# Side-chain swaps in a nanobody directed at a DUF2505 protein

A protein surface rich in proline, glycine and aliphatic residues offers few side chains for hydrogen bonding or charge pairing. A binder must recognise it largely through shape, exposed backbone and the occasional charged group. This is the problem posed by the site considered here, on a DUF2505 domain-containing protein from *Pseudonocardia*. All structures and binding outcomes described are computed, and none has been tested by experiment.

Target sequence: MARQIYHRSTSTFPADKVYSVLIDQDQLKARLHELGGPGAALLHYSVDGDGVRYRLQHGIDTGKLPSPVQGLAPTGLRIERTESLRPDGPGRYTGTVDVEIVGAPASMTGLLRLTDIAEGSEFVIDGTVTVKVPLIGGKMEGVVAASVQELLDAETEFTHEWLARTSP

Starting nanobody: QVKLQESGGGLVQPGESLTLSCAVSVRDFSKYLMGWYRQAPGKQREMVASIYSNDDVWYLDSVKGRFTVSRDNTKNTVKLQMNSLKPEDTAIYYCNAILDEDDDFSFYWGQGTQVTVSS

Modelled complex:
């Protein structure tokens, strides 16, 4: 059974401002440098209608993986992550995220939503982790999902710091 | 303890076949999730096939239809039949065993066997 990912964060900045930061290529490159690990790179970035679509490469050294799964990746992991975001009405942005772990039967798919709220804005990621390994995939999905939550927390903190630095 | 020994690697031409075998020294072999991984020079190790029973298997998309994994629980062996080999299949192939424990997994690796597909 696939494992649910739900991540909600808030900002005091309106959705339009958060959106402009999330899709900023300088922000994406800086985030990859800080959090993306070995071989991190912005592989592709394009305008897609009134929104954007981009592909990121992340790397994870074995010692940085959750201990229960370190034995499966003795040479580390490479991850490709494709995201899109577009305007979807006043103060609202939606999109998708698709993650593939290279050489492993693990993936994530999800929906992105960034919306104005009374005190600023909220950003929601709602998705599922799938690990297609006989018998133990469900237990591994739980471990992977916990790691995804931790990464999303770190990226949220990075984005908030970027907003504070670049917004008067 | 748990020991895995791969055999059957070698040098072949494109389109040829090889059978890899892994002998596993354990008492309750049927409890282990078995698999084959490969690693090309400069690349990360990737899962090629995973097997819990002969009716419960997984394959990497690039080898699906060409490779067949099987196990014999009476002989404690896992085999990987590799047909229609391509130069991109060149790698060290590792046998892997996983035992699911209450709060963790135990992972065991063989030493690897080289498969070279000449161009």
């Amino acid at each position: 059974m696939a494992r649910q990912i739900y991540h909600r964060s808030t900002s005091t900045f309106p959705a339009d401002k958060v959106y402009s930061v999330l899709i900023d290529q300088d922000q994406l490159k800086a985030r990859l440098h800080e959090l993306g690990g070995p071989g991190a790179a912005l592989l592709h970035y394009s305008v897609d209608g009134d929104g954007v679509r981009y592909r990121l490469q992340h790397g994870i050294d074995t010692g940085k993986l959750p201990s229960p799964v370190q034995g499966l990746a003795p040479t580390g992991l490479r991850i490709e992550r494709t995201e899109s975001l577009r305007p979807d009405g006043p103060g609202r942005y939606t999109g998708t995220v698709d993650v593939e772990i290279v050489g492993a039967p693990a993936s994530m798919t999800g929906l992105l939503r960034l919306t104005d709220i009374a005190e600023g804005s909220e950003f929601v990621i709602d998705g599922t982790v799938t690990v297609k390994v006989p018998l133990i995939g469900g237990k591994m999905e739980g471990v992977v999902a916990a790691s995804v939550q931790e990464l999303l927390d770190a990226e949220t903190e990075f984005t908030h710091e970027w907003l504070a630095r670049t917004s008067p | 303890q748990v020991k895995l020994q791969e055999s059957g690697g070698g040098l072949v031409q494109p389109g040829e076949s090889l059978t890899l075998s892994c002998a596993v020294s354990v008492r309750d072999f049927s409890k282990y999730l078995m698999g084959w991984y490969r690693q090309a020079p400069g690349k990360q190790r990737e899962m090629v096939a995973s097997i819990y029973s002969n009716d419960d298997v997984w394959y990497l998309d690039s080898v699906k239809g060409r490779f067949t994994v099987s196990r014999d629980n009476t002989k404690n062996t896992v085999k990987l039949q590799m047909n229609s080999l391509k130069p991109e299949d060149t790698a060290i192939y590792y046998c892997n065993a996983i035992l699911d424990e209450d709060d963790d997994f135990s992972f065991y690796w063989g030493q690897g066997t080289q498969v070279t597909v000449s161009s």

Residues are numbered sequentially along each chain, without an antibody numbering scheme. The nanobody's CDR1 and CDR2 face the target loop from Lys132 to Leu135, while CDR3 meets the target's Pro68, Gly71, Leu72, Ile136, Lys139 and Met140. Framework residues also reach the target, notably near its Gly103. Each variant is built on, and compared with, the reference: the best design so far, initially the starting nanobody.

## Asp100→Glu

The swap Asp100→Glu in CDR3 reduces predicted binding. Like aspartate, glutamate touches the target's Ile136 and forms a salt bridge with its Lys139. The nanobody's Asp103 gains a bridge to that lysine, while its Glu101 loses a backbone hydrogen bond to it. The extra methylene may disturb the loop's arrangement even though charge is conserved.

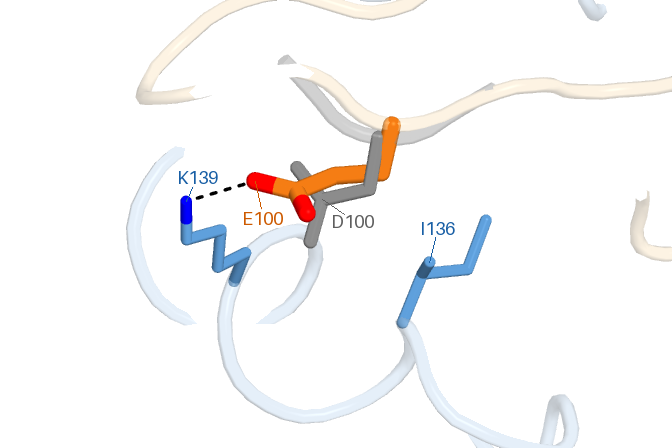
Asp100→Glu beside Ile136 and Lys139, with the old side chain in gray, the new one in orange and target residues in blue. These views use one predicted model apiece and draw its polar contacts as dashes; the discussion ignores those that don't recur across predictions.

## Asp102→Ser

With Asp102→Ser, also in CDR3, predicted binding is essentially unchanged. Both residues hydrogen-bond to the target's Lys139 through the backbone, which probably makes the carboxylate dispensable. The reference keeps aspartate.

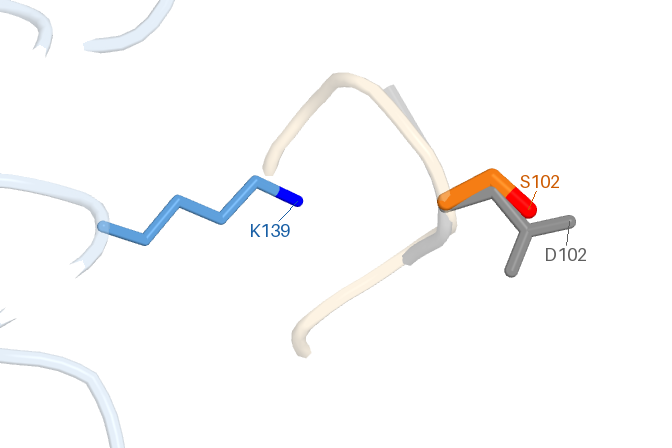
Asp102→Ser near the target's Lys139.

## Tyr52→Arg

Tyr52→Arg in CDR2 greatly reduces predicted binding. Tyrosine rests against the target's Leu135, whereas the arginine variant cannot be placed reliably on the target. A flexible, charged side chain is plausibly a poor substitute for a ring beside leucine.

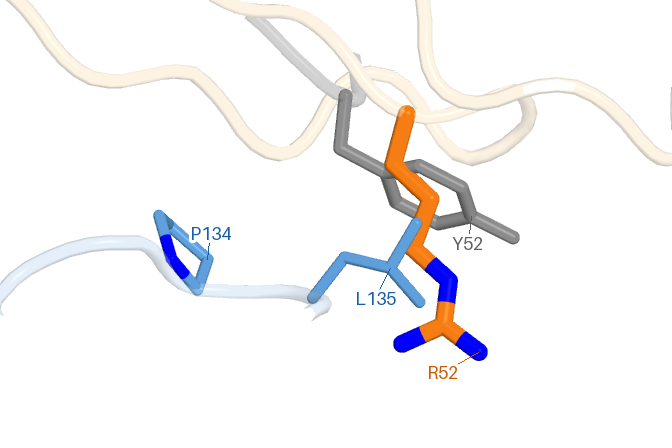
Tyr52→Arg with the target's Pro134 and Leu135.

## Ser50→Phe/Phe107→Ile

For Ser50→Phe/Phe107→Ile, predicted binding is sharply reduced, and no dependable complex emerges. In the reference, Ser50 of CDR2 touches the target's Pro134, and Phe107 of CDR3 covers its Pro68, Gly71 and Leu72. Crowding at the first position or lost coverage at the second could be responsible.

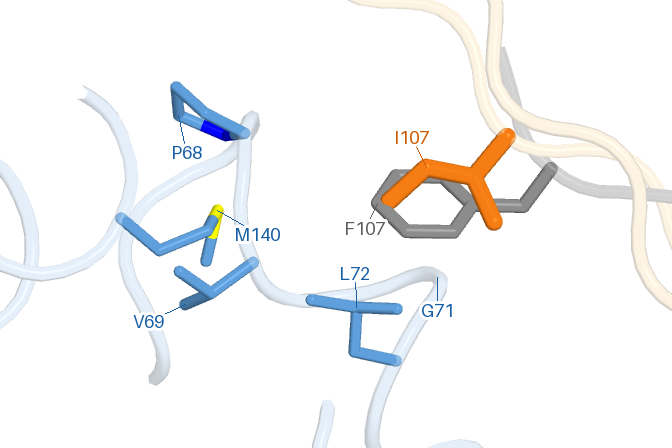
The Phe107→Ile swap with the target's Pro68, Val69, Gly71, Leu72 and Met140.

## Tyr52→Trp/Phe107→Ala

Combining Tyr52→Trp/Phe107→Ala reduces predicted binding and leaves the binding mode uncertain. One swap enlarges the ring beside the target's Leu135, and the other removes the ring over its Gly71 and Leu72. Their effects cannot be separated.

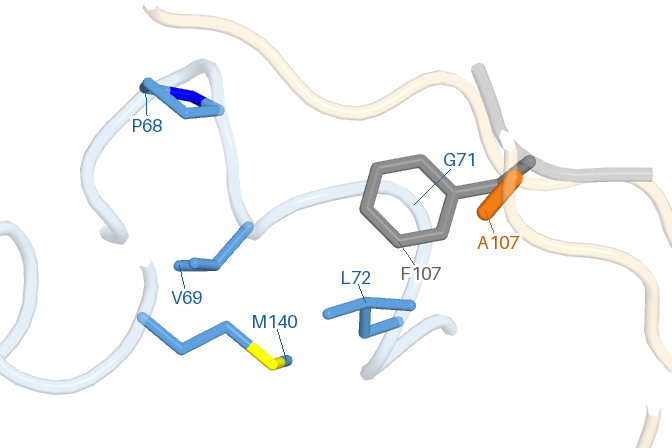
The Phe107→Ala swap with the target's Pro68, Val69, Gly71, Leu72 and Met140.

## Phe107→Leu

On its own, Phe107→Leu reduces predicted binding by a large margin, with no trustworthy model of the complex. Hydrophobicity alone therefore seems insufficient here. Because the target's Gly71 has no side chain, it may expose a shallow surface that a flat ring covers better than a branched chain.

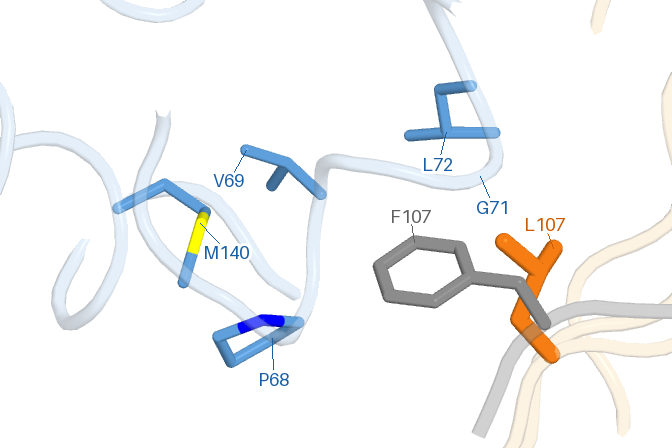
Phe107→Leu with the target's Pro68, Val69, Gly71, Leu72 and Met140.

## Ser50→Ile

Predicted binding under Ser50→Ile is greatly reduced, and the nanobody's position is unresolved. Serine already reaches the target's Pro134, so a bulkier residue may have no room. The earlier variant carrying Phe50 is consistent with this reading.

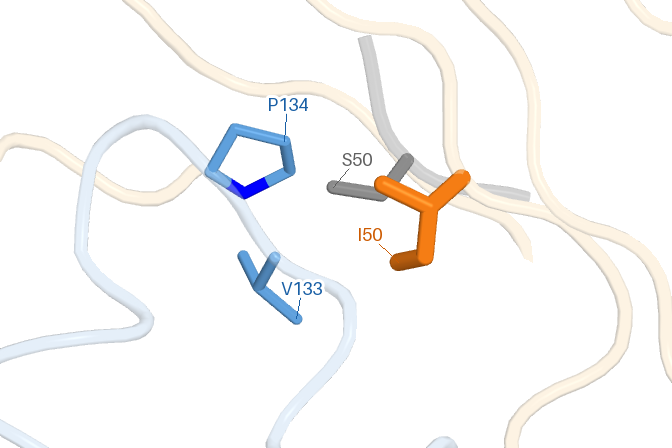
Ser50→Ile beside the target's Val133 and Pro134.

## Leu33→Asp

The CDR1 swap Leu33→Asp brings a large reduction in predicted binding and yields no convincing complex. Leucine lies against the target's Pro134 and Ile136. A carboxylate there would presumably shed water without finding a polar partner.

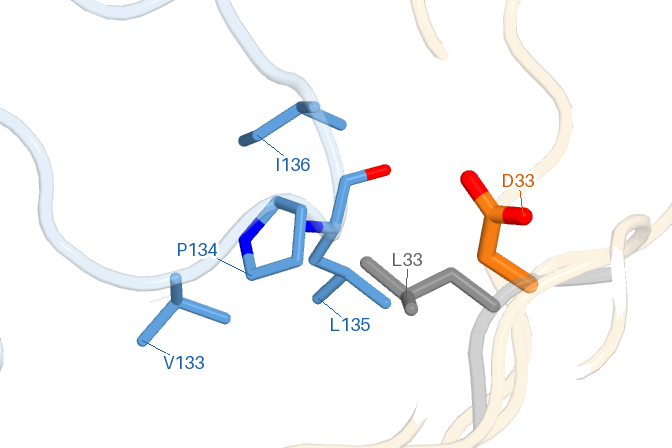
Leu33→Asp facing the target's Val133, Pro134, Leu135 and Ile136.

## Phe105→Ser

Phe105→Ser in CDR3 leaves predicted binding greatly reduced. The phenyl ring spans the target's Pro68, Ile136, Lys139 and Met140, linking two stretches distant in sequence. The serine variant has no reliable placement, probably because a small polar group cannot fill this space.

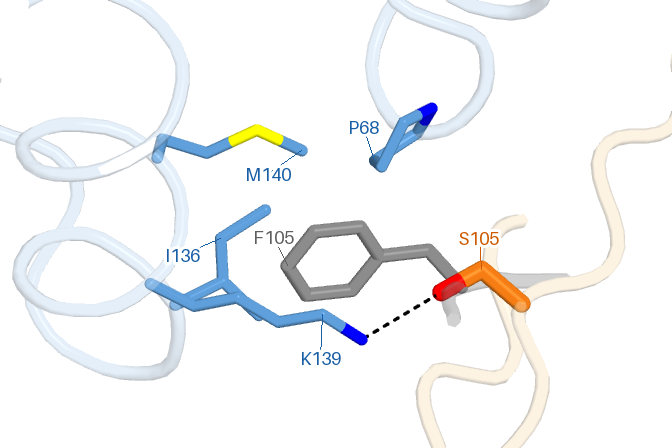
Phe105→Ser among the target's Pro68, Ile136, Lys139 and Met140.

## Leu33→Ala/Phe105→Ile

With Leu33→Ala/Phe105→Ile, predicted binding is reduced. Ala33 keeps the contact with the target's Pro134 but exchanges Ile136 for Leu135, and Ile105 retains only Ile136 among the ring's former partners. The nanobody's Glu101 and Asp102 lose their backbone hydrogen bonds to Lys139, and its Trp109 leaves Leu72. A new salt bridge from the nanobody's Asp103 to Lys139 apparently cannot offset the thinner interface.

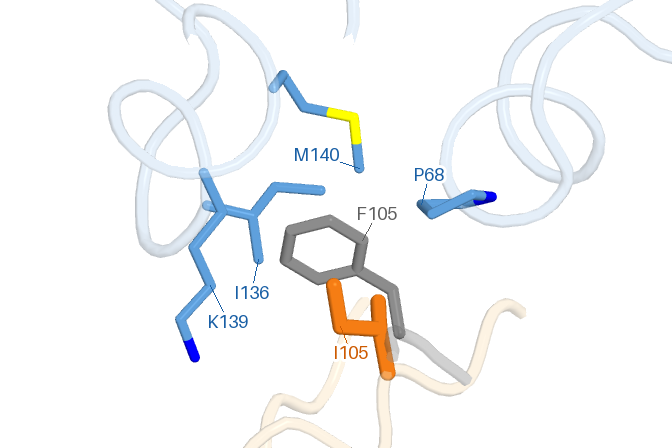
The Phe105→Ile half of the double swap, with the target's Pro68, Ile136, Lys139 and Met140.

## Phe105→Ile

Taken alone, Phe105→Ile greatly reduces predicted binding, and the complex becomes uncertain. As with serine, the likely cause is loss of the ring's broad reach across the target. The contacts do not explain why the penalty is milder alongside Ala33.

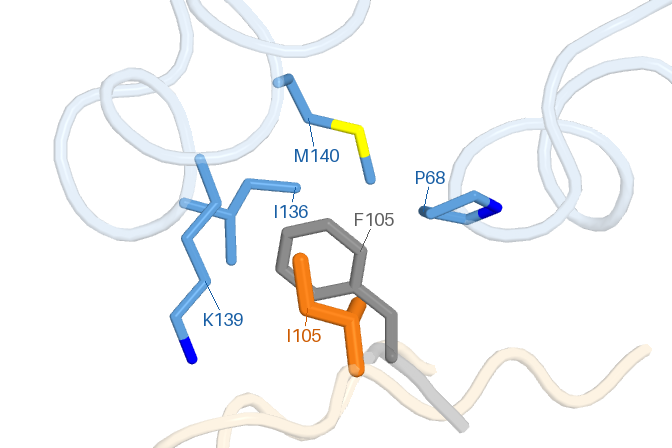
Phe105→Ile alone, with the target's Pro68, Ile136, Lys139 and Met140.

## Asp100→Gly

Predicted binding is reduced by Asp100→Gly, and no secure binding mode is found. Glycine removes the side chain that touches the target's Ile136 and pairs with its Lys139, and it may loosen CDR3. Together with the glutamate variant, this suggests that both charge and length matter.

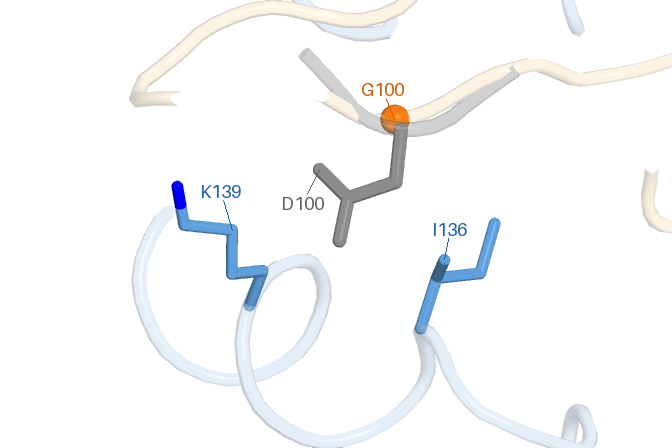
Asp100→Gly beside the target's Ile136 and Lys139.

## Trp58→Tyr

Trp58→Tyr in CDR2 improves predicted binding. Tryptophan contacts the target's Pro105 and Lys132, while tyrosine keeps Pro105 and trades the lysine for Pro134. Aromatic faces associate well with proline rings, and the smaller ring may fit this pair better. In the framework, Gln44 gains contact with the target's Arg78, and Arg45 loses its contacts with Pro74 and Thr75. This variant becomes the reference.

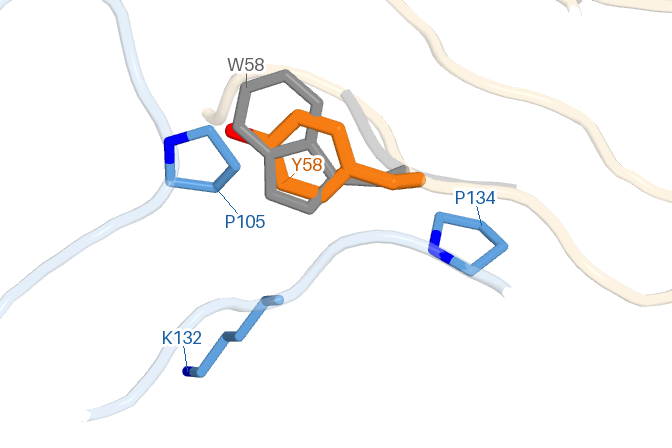
Trp58→Tyr with the target's Pro105, Lys132 and Pro134.

## Met34→Leu/Ile51→Tyr

Adding Met34→Leu/Ile51→Tyr to the Tyr58 reference improves predicted binding. Position 34 in CDR1 makes no stable target contact before or after, and position 51 in CDR2 goes from none to grazing the target's Pro134. Elsewhere, the nanobody's Asp56 gains a hydrogen bond to the backbone of Leu135, its Gln44 reaches Val102, and its Asp103 settles against Lys139, although its Glu101 loses a backbone hydrogen bond to that lysine. The benefit is probably indirect, perhaps through loop positioning, and cannot be assigned to either swap. Both are carried into the reference.

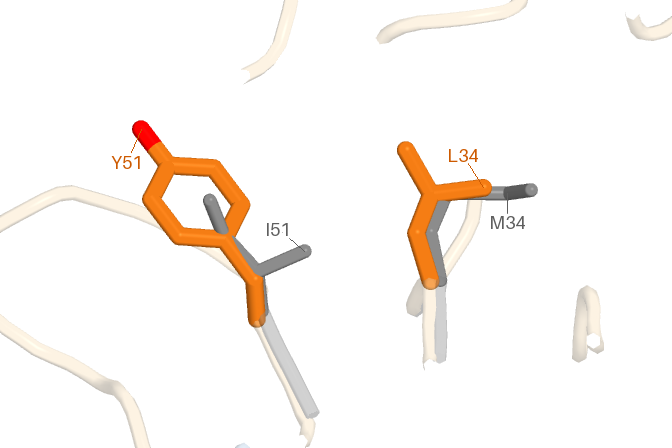
Met34→Leu/Ile51→Tyr, with no target residue near enough to be drawn.

## Tyr52→His/Asp103→Val

For Tyr52→His/Asp103→Val, predicted binding is greatly reduced. Histidine still touches the target's Leu135, but valine in CDR3 makes no lasting contact, forfeiting aspartate's salt bridge with Lys139. Other losses include the nanobody's Asp56 hydrogen bond and its Phe107 contact with Pro68, while its Arg45 and Asp102 regain earlier contacts. The missing charge pair is a plausible cause, but histidine may contribute.

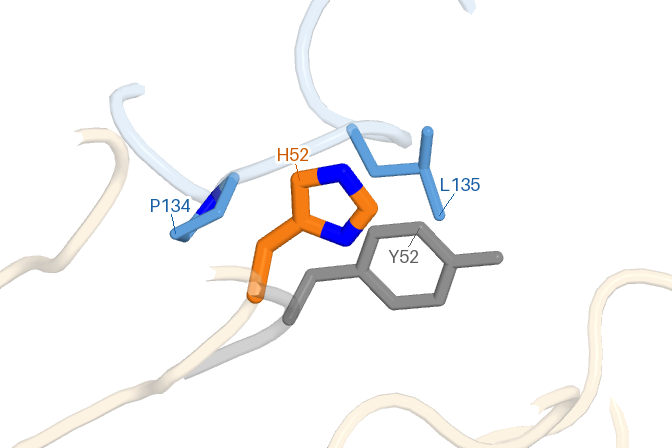
The Tyr52→His swap beside the target's Pro134 and Leu135.

## Leu33→Met/Tyr58→Glu

Leu33→Met/Tyr58→Glu reduces predicted binding steeply. Methionine keeps the target's Pro134 but exchanges Ile136 for Leu135, and glutamate loses Pro105 and only brushes Pro134. The nanobody shifts on the target, rearranging its framework contacts around the target's Val102 and Gly103. An acid seems ill suited to two prolines, although the methionine may share responsibility.

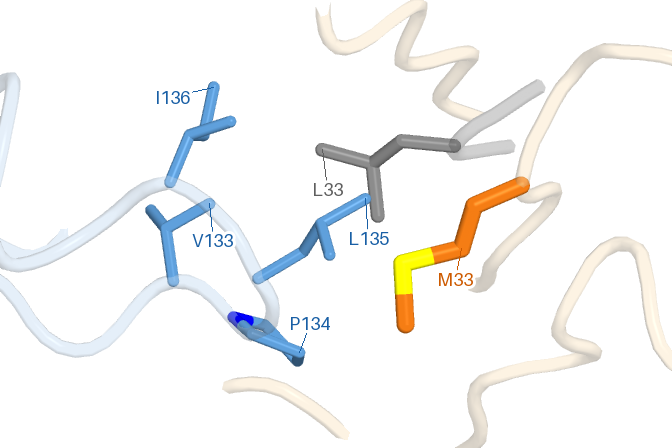
The Leu33→Met swap with the target's Val133, Pro134, Leu135 and Ile136.

## The resulting design

The best design overall carries Met34→Leu/Ile51→Tyr/Trp58→Tyr. Its predicted binding is greatly improved over the start, and its interface is modelled with confidence.

Final nanobody: QVKLQESGGGLVQPGESLTLSCAVSVRDFSKYLLGWYRQAPGKQREMVASYYSNDDVYYLDSVKGRFTVSRDNTKNTVKLQMNSLKPEDTAIYYCNAILDEDDDFSFYWGQGTQVTVSS

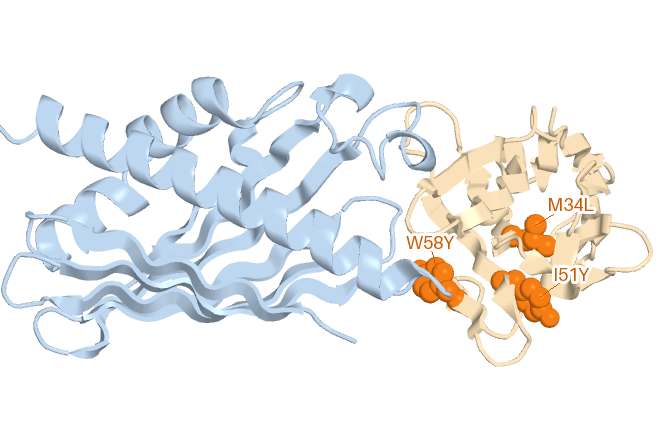
The final complex, with the target in pale blue, the nanobody in pale orange and side chains differing from the start as orange spheres.

## What the target asks of a binder

The predictions favor phenylalanine at nanobody positions 105 and 107, covering the target's nonpolar surface from Pro68 and Leu72 to Ile136 and Met140. Around the target's Pro134, they favor leucine at 33, a small serine at 50, and tyrosines at 52 and 58, the latter also meeting Pro105. Leu34 and Tyr51 are favored as a pair, despite little direct contact.

The target's Lys139 is best served in these models by aspartates at nanobody positions 100 and 103, though 103 is never varied alone, while 102 tolerates serine. The nanobody's Ile98 adds nonpolar contact, and its Met47, Asp56 and Trp109 hydrogen-bond to the target backbone, but none of these is tested by a swap.

The predictions argue against aliphatic replacements for the CDR3 phenylalanines, bulk at position 50, charged residues at 33 or 52, and lengthening or removing the side chain of Asp100.